The binder covers a strongly basic patch, where arginines line up along an exposed strand beside a small greasy corner formed by a leucine, a proline and a phenylalanine. The target is chorismate pyruvate-lyase from Elstera cyanobacteriorum, an enzyme that splits pyruvate from chorismate to leave 4-hydroxybenzoate. Every structure and every binding result in this post was computed; none was measured.

Target sequence: MPWSLSLPSDASPLTVRWLTATGALTAHLETLGRVRLQVLRETLGPAAPDETAGPAAAAPGRYFIREVLMAIDGTPAVAARSLVPDGDGGPWAAVKTLRTTPLAKILYTPETTRTPFAFAALEATMALRGVTRPFIDGEHALLARRSVFTRAGVPILVSEAFLPGFWAIAA

Starting binder sequence: MKLTRKQSDKLLQEIFMAKLKIEDVFEELMEENEDTEDLEELLEEIDDQMQEMSKMVYKLEDKDQ

Folding the sequences together gives this model.
């Protein structure tokens, strides 16, 4: 399923609740257990083709790309990928120094606006699917969401994939 | 030498799972002690080294497989 403003019509109430939850995802995850965040990669590069098309898309260009894993009680639960415009300074400069601090700590301020969530069932060609590789075995249906956050006219793309371990815990 | 995607994924998974366990131990130690500055510095160094290990695994991966 490509990126779309709608979840599948057969999405469970649990799926709808989590994929549409607003506010800091890490705070929601902490209701389930102890959350740990680990940085998987930080690179400079272009947005992937799927990230420049559909709802809540990034513009073509070069980005600081940050990929993280969030685990709940030692179980990998959410893989995330963010695209921050490449450059020194600006309203998102703190992203480059976050280390293990959740991106959500700097997203939800009065100066920041957010697009509606777009949703996907991740396909092999989607960039966020690649972030999940070490944490899944074989072909899993992976539901994901993304949104564009804007501060002082500067957009960042944030996308999050809900891993099988998340669903096992949340059920 | 190059690693397959499966070999690379397995190593990355083990590195990340080990980081989680190390952080749990450090949290316990920091709760038991009032002066945690040396522990925080040691954990930071460990995180840096394990991030370097992950970078090396990505470099060894055969990206065409």
């Amino acid at each position: 399923m490509p990126w779309s403003l709608s979840l599948p019509s057969d999405a469970s109430p649990l799926t709808v609740r989590w994929l549409t939850a607003t506010g800091a995802l890490t705070a929601h995850l902490e209701t389930l257990g102890r959350v740990r965040l680990q940085v998987l990669r930080e690179t400079l590069g272009p947005a992937a083709p799927d990230e420049t098309a559909g709802p809540a898309a990034a513009a073509p260009g070069r980005y600081f790309i940050r990929e993280v894993l969030m685990a709940i009680d030692g179980t990998p639960a959410v893989a995330a990928r963010s695209l921050v415009p490449d450059g020194d300074g600006g309203p998102w400069a703190a992203v480059k120094t976050l280390r293990t601090t959740p991106l959500a700590k700097i997203l939800y301020t009065p100066e920041t606006t957010r697009t509606p969530f777009a949703f996907a069932a991740l396909e092999a060609t989607m960039a966020l699917r690649g972030v999940t590789r070490p944490f899944i075995d074989g072909e899993h249906a992976l539901l994901a969401r993304r949104s564009v956050f804007t501060r002082a006219g500067v957009p960042i793309l944030v996308s999050e994939a809900f891993l099988p371990g998340f669903w096992a815990i949340a059920a | 030498m190059k690693l397959t995607r499966k070999q690379s994924d397995k190593l990355l998974q083990e590195i990340f799972m080990a980081k989680l366990k190390i952080e749990d131990v450090f949290e316990e130690l920091m709760e038991e002690n009032e002066d945690t500055e040396d522990l925080e510095e040691l954990l930071e160094e460990i995180d840096d080294q394990m991030q370097e290990m992950s970078k090396m695994v990505y470099k060894l991966e055969d990206k065409d497989q």

The 65-residue starting binder laid two helices over this patch. On its first helix, Asp9 paired with the target's Arg133, while Glu23, Asp24 and Glu27 faced the target's Arg34 and Arg36. Leu12, Phe16, Met17 and Leu20 supplied the greasy contacts. On the second helix, Asp48 paired with the target's Arg99. Each variant below was compared with the incumbent, the best design so far.

The first variant combined Y58H and E61R. The binder's Tyr58 had packed on the target's Arg41, and its Glu61 had formed a salt bridge with the target's Arg133. Our model estimated that Y58H with E61R diminished binding, so the incumbent stayed. Neither new side chain could be placed with confidence. Arg61 would bring positive charge towards Arg133, a plausible cause, though the pair can't be separated.

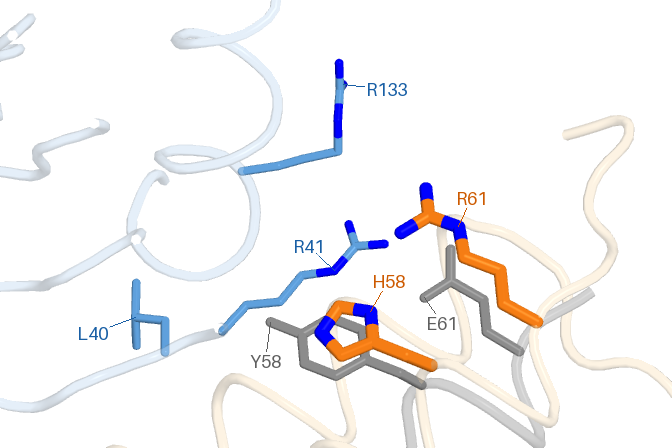
Close-up of Y58H and E61R, with the old side chains in gray, the new ones in orange and the target's Leu40, Arg41 and Arg133 in blue. Here and below, any dashes link polar atoms that lie close in one sampled model; the discussion ignores those that don't recur across predictions.

Next came K55E, on the second helix. The binder's Lys55 had held no steady contact with the target. Variant K55E -> predicted affinity gain, and it became the new incumbent. Glu55 made no steady contact either, though the binder's Glu27 now packed on the target's Arg34. The contacts explain little here; a negative charge in place of a positive one may simply suit a basic surface better.

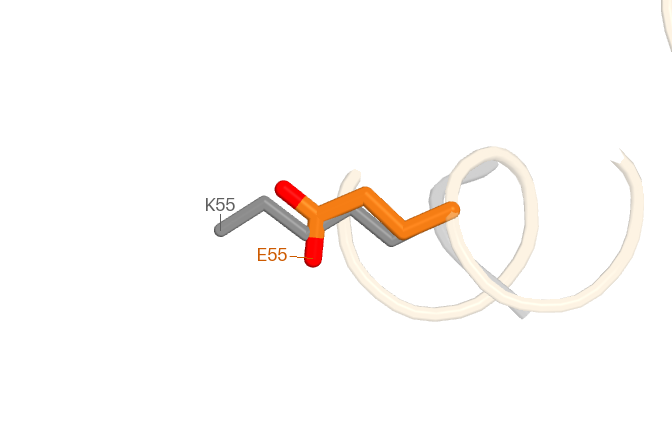
Close-up of K55E, where no target residue lies close enough to be drawn.

F16L was tried alone. The binder's Phe16 had packed on the target's Leu40 and Phe135, and its backbone had hydrogen-bonded to the target's Gln38. Binding to the target was examined for the F16L variant, and the predicted result was a large loss relative to the incumbent, which was kept. Leu16 had no trustworthy placement, so the contacts don't show why a greasy replacement fared so badly.

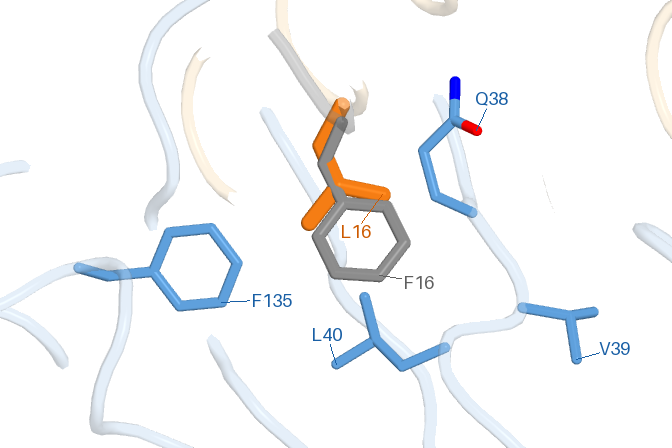
Close-up of F16L, with the target's Gln38, Val39, Leu40 and Phe135.

F16L then returned with E44D. The binder's Glu44 had formed a salt bridge with the target's Arg99; Phe16 was as before. Our model estimated that the pair greatly diminished binding, and the incumbent stayed. Neither new residue was confidently placed. Since F16L alone had produced a similar fall, this says little about Asp44.

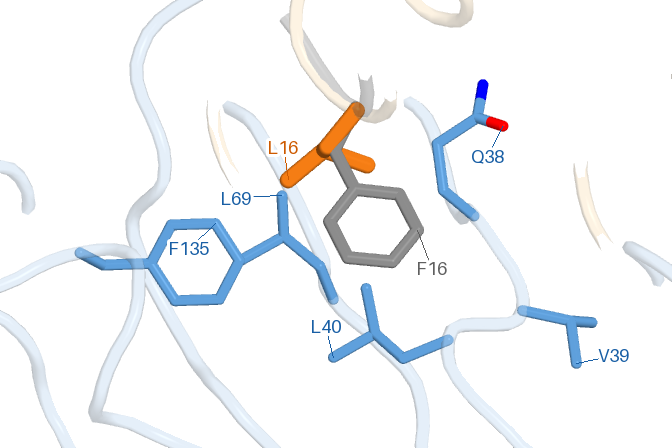
Close-up of F16L from the variant that also carried E44D, with the target's Gln38, Val39, Leu40, Leu69 and Phe135.

Another variant joined F16L to R5Q. The binder's Arg5 had packed against the target's Arg133 despite their like charges. Variant R5Q, F16L -> predicted affinity loss, again a large one, and the incumbent held. Neither side chain had a reliable position. Any relief from removing a like charge at position 5 was not enough to rescue the pair.

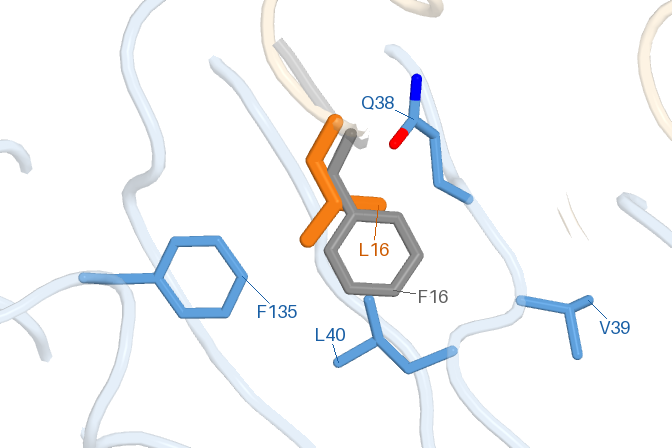
Close-up of F16L from the variant that also carried R5Q, with the target's Gln38, Val39, Leu40 and Phe135.

D9Q and Y58L came together. The binder's Asp9 had packed on and paired with the target's Arg133, and Tyr58 had packed on the target's Arg41. Binding was examined for this double variant, and the prediction was a large loss against the incumbent, which remained. With neither new side chain confidently placed, the contacts can't say which change did the harm.

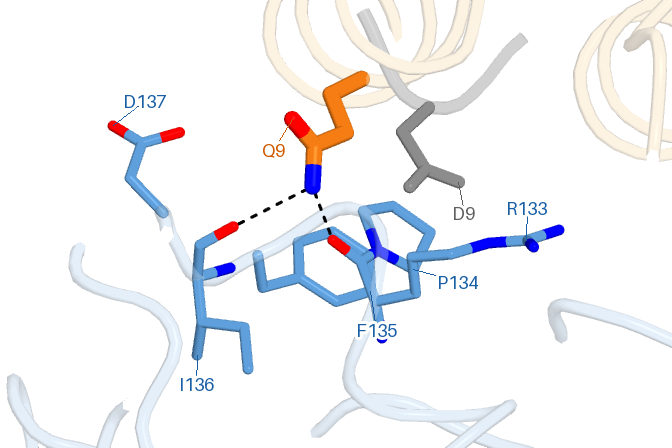
Close-up of D9Q, with the target's Arg133, Pro134, Phe135, Ile136 and Asp137.

The next variant carried Q13Y and D47N. The binder's Gln13 had packed on the target's Pro134, while Asp47 had no steady contact. Our model estimated that the two together boosted binding, and they were carried forward. Tyr13 packed on both Pro134 and Phe135, and the binder's Asp9 also came to pack on Pro134. Glu27 stopped packing on the target's Arg34, and Asn47 still touched nothing steadily. A broad aromatic ring probably suits this greasy corner better than glutamine, though the pair was not split.

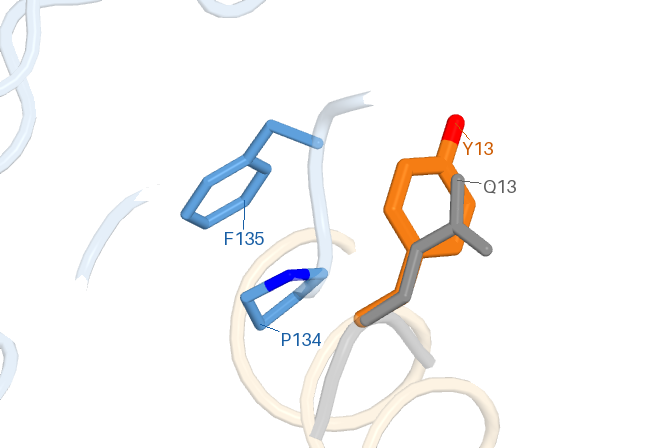
Close-up of Q13Y, with the target's Pro134 and Phe135.

Position 16 came up again with F16V. Phe16 still packed on the target's Leu40 and Phe135, with its backbone bonded to Gln38. Variant F16V -> predicted affinity parity, so the incumbent was not replaced. Val16 kept only the packing on Phe135. Glu27 packed on Arg34 again, but Glu55 lost a salt bridge with the target's Arg41 and Tyr58 lost a hydrogen bond to the backbone of Leu40. Losing bulk at position 16 therefore can't by itself explain the poor showing of leucine.

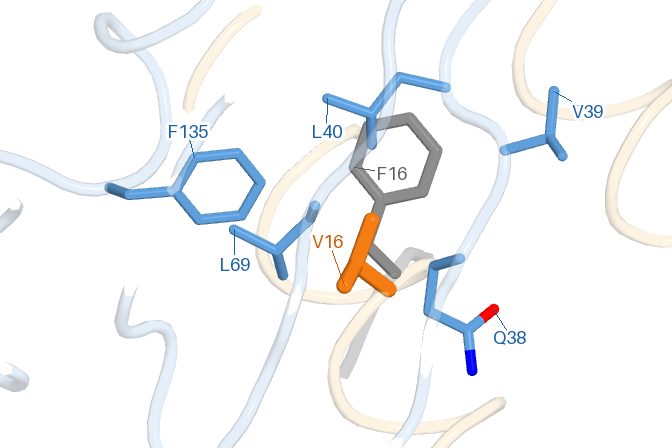
Close-up of F16V, with the target's Gln38, Val39, Leu40, Leu69 and Phe135.

Y13F and Q51N followed. The binder's Tyr13 had packed on the target's Pro134 and Phe135, and the side chain of Gln51 had hydrogen-bonded to the backbone of Leu40. Binding was examined for this variant, and the predicted result was a large loss relative to the incumbent, which stayed. Phe13 touched only Phe135, Asn51 merely grazed the target's Val39, and Tyr58 lost its bond to the Leu40 backbone. Asparagine's shorter side chain may not reach far enough, but the share owed to each change is unknown.

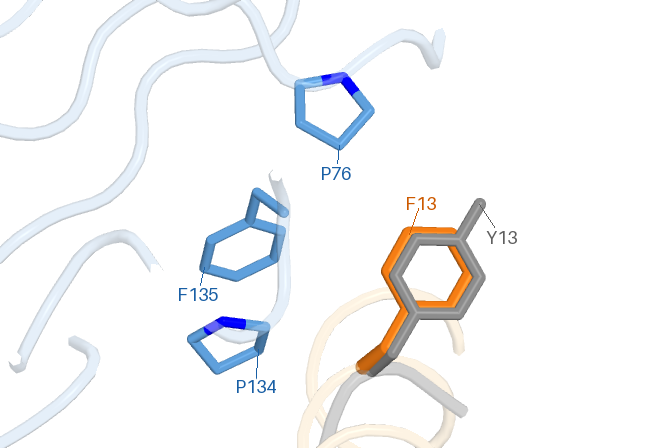
Close-up of Y13F, with the target's Pro76, Pro134 and Phe135.

F16V was then paired with K19A. Phe16 had the contacts already described, and the binder's Lys19 had packed on the target's Gln38. Our model estimated that this pair boosted binding, and it became the incumbent. Val16 now packed on the target's Leu69 and Phe135, and Ala19 still packed on Gln38. Glu44 packed on Arg99, while Asn47 packed on Thr100 and hydrogen-bonded to Gln38. In exchange, Asp24 lost its salt bridge with Arg34, Glu55 lost its own with Arg41, and Gln51 lost its bond to the Leu40 backbone. F16V alone had been level on the same background, so the gain seems to need K19A, perhaps because it removes a positive charge from a basic surface.

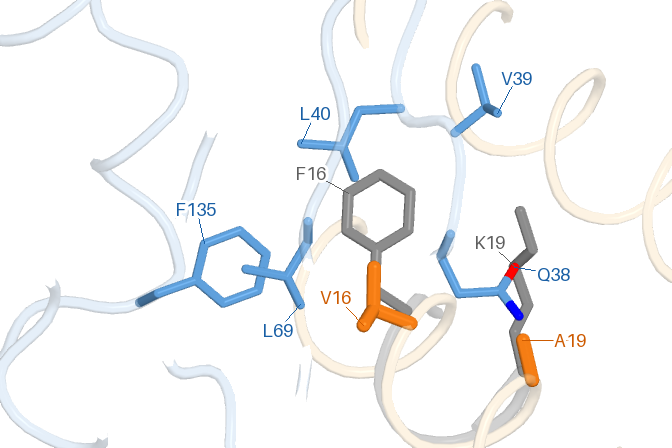
Close-up of F16V and K19A, with the target's Gln38, Val39, Leu40, Leu69 and Phe135.

D9F and E27D were made together. The binder's Asp9 had packed on the target's Arg133 and Pro134 and paired with Arg133; Glu27 had packed on Arg34 and paired with both Arg34 and Arg36. Variant D9F, E27D -> predicted affinity loss, and the incumbent stayed. Phe9 kept the packing and Asp27 kept both salt bridges, but Asp27 no longer packed on Arg34, and Glu23 lost a hydrogen bond to the target's Gln38. Phenylalanine's side chain offers Arg133 neither a charge nor a hydrogen bond, which may have contributed.

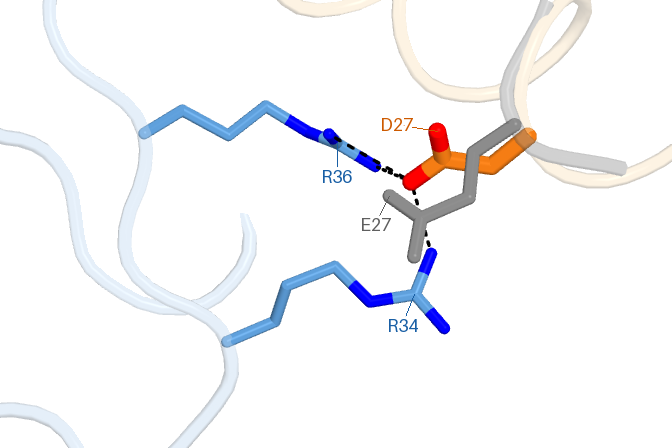
Close-up of E27D from the variant that also carried D9F, with the target's Arg34 and Arg36.

L12Y and Y13F altered two neighbors. The binder's Leu12 had packed on the target's Pro134, and Tyr13 on Pro134 and Phe135. Binding was examined for the pair, and the prediction was a large loss against the incumbent, which was kept. Tyr12 actually gained contacts, packing on Leu40, Pro134 and Phe135 and bonding to the Leu40 backbone, while Phe13 matched the old packing. Asp24 also regained its salt bridge with Arg34. But Val16 lost Leu69, Leu20 lost Arg36 and Ser54 lost Leu40, so the bulkier Tyr12 may have disturbed the surrounding fit.

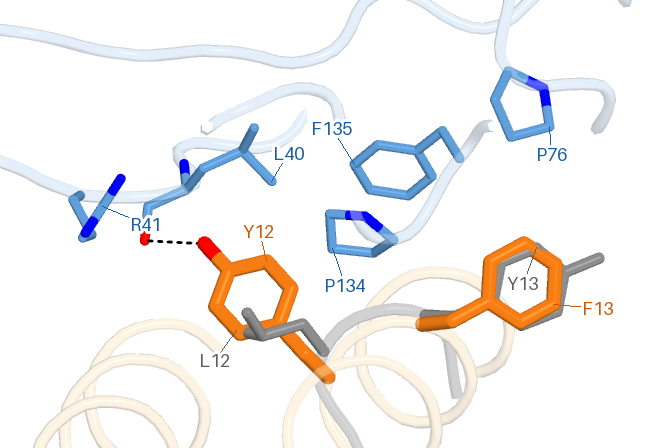
Close-up of L12Y and Y13F, with the target's Leu40, Arg41, Pro76, Pro134 and Phe135.

D9S and D24S removed two acids at once. The binder's Asp9 had packed on Arg133 and Pro134 and paired with Arg133, and Asp24 had paired with the target's Arg36. Our model estimated that the double change left binding about the same, so the incumbent stayed. Ser9 hydrogen-bonded to Arg133, as did the neighboring Ser8, while Ser24 only brushed Arg36. The new hydrogen bonds may have made up for the lost charge.

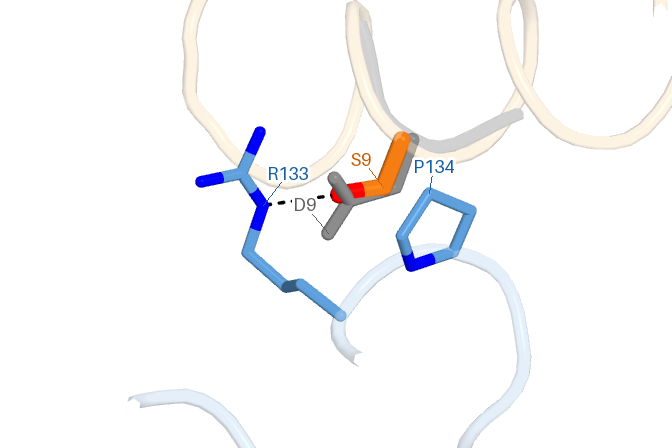
Close-up of D9S, with the target's Arg133 and Pro134.

S54M tested a larger side chain on the second helix, where the binder's Ser54 had packed on the target's Leu40. Variant S54M -> predicted affinity loss, and the incumbent remained. Met54 still packed on Leu40, and Glu55 regained its salt bridge with Arg41. Elsewhere, Val16 lost Leu69, Leu20 lost Arg36 and Asn47 lost its bond to Gln38. Methionine's extra bulk may have crowded the interface.

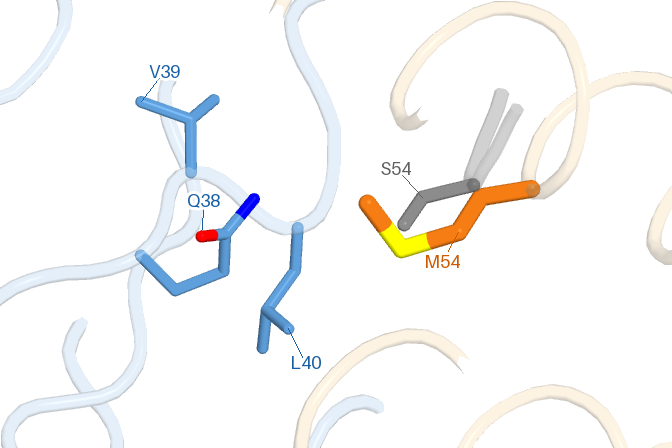
Close-up of S54M, with the target's Gln38, Val39 and Leu40.

E27Q neutralized one acid. The binder's Glu27 had packed on the target's Arg34 and paired with both Arg34 and Arg36. Binding was examined for the E27Q variant, and the prediction was rough parity with the incumbent, which was not replaced. Gln27 packed on Arg36 only, but Asp24 formed a salt bridge with Arg34, which may have compensated for the missing charge.

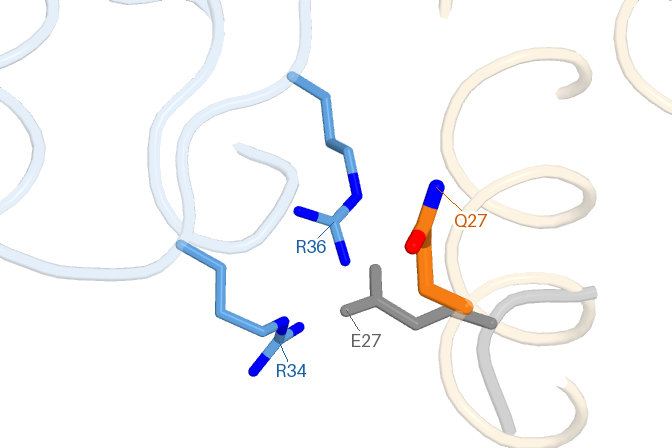
Close-up of E27Q, with the target's Arg34 and Arg36.

S54N and E55K sat side by side. The binder's Ser54 had packed on the target's Leu40. Glu55 had packed on Arg41 and bonded to the backbone of the target's Glu42, despite the like charge there. Our model estimated that the pair diminished binding, and the incumbent stayed. Asn54 hydrogen-bonded to the backbone of Val39, but Lys55 had no steady contact; Val16 lost Leu69 and Tyr58 lost Leu40. Lysine's positive charge is probably unwelcome near Arg41, though Asn54 may share the blame.

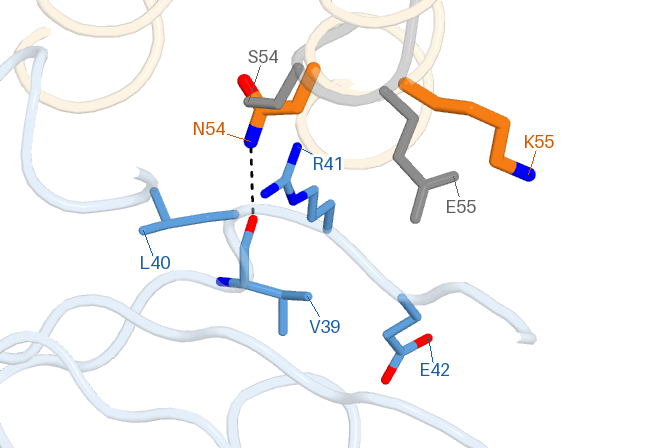
Close-up of S54N and E55K, with the target's Val39, Leu40, Arg41 and Glu42.

E23R and D24Y struck the middle of the first helix. The binder's Glu23 had packed on the target's Arg36 and hydrogen-bonded to Gln38, and Asp24 had paired with Arg36. Variant E23R, D24Y -> predicted affinity loss, a large one, leaving the incumbent in place. Neither new side chain was confidently placed. Arg23 would set like charge against Arg36, a likely problem, but the two changes were never separated.

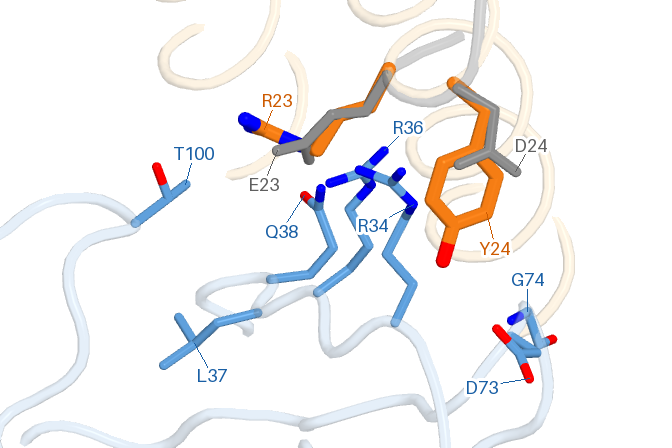
Close-up of E23R and D24Y laid onto the earlier design's pose, with the target's Arg34, Arg36, Leu37, Gln38, Asp73, Gly74 and Thr100.

The best design overall was therefore the one that introduced F16V and K19A, on top of K55E, Q13Y and D47N. It was predicted to bind far better than the starting binder.

Final binder sequence: MKLTRKQSDKLLYEIVMAALKIEDVFEELMEENEDTEDLEELLEEINDQMQEMSEMVYKLEDKDQ

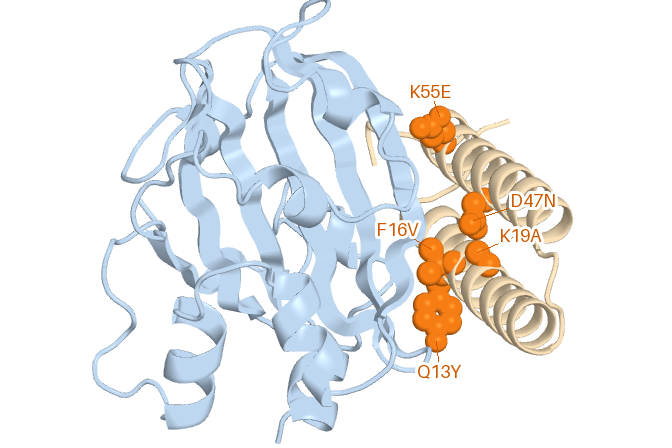
The whole final complex, with the target in pale blue, the binder in pale orange and the side chains that differ from the start as orange spheres.

What this target seems to want is acid over its arginines and a well-fitted greasy core beside them. The predictions favor acids at binder positions 23, 24 and 27 facing Arg34 and Arg36, at 44 and 48 facing Arg99, at 55 near Arg41, and at 9 and 61 near Arg133. Some of these look replaceable: glutamine at 27 held level, as did serines at 9 and 24 together. Basic residues look risky, as K55E and the variants with E55K, E61R and E23R all suggest, the last three with partner changes.

Against Pro134 and Phe135, the predictions favor leucine at 12 and tyrosine at 13; phenylalanine at 13 appeared only in losing pairs, so its own effect is unclear. Position 16 accepts phenylalanine or valine but not leucine, for reasons the contacts leave open. Small residues suit 19 and 54, where alanine and serine sit in the final design. Gln51 and Tyr58 are best kept, though each was changed only alongside another residue. Met17 and Leu20 also pack on the target but were never varied, so their importance is inferred from contacts alone.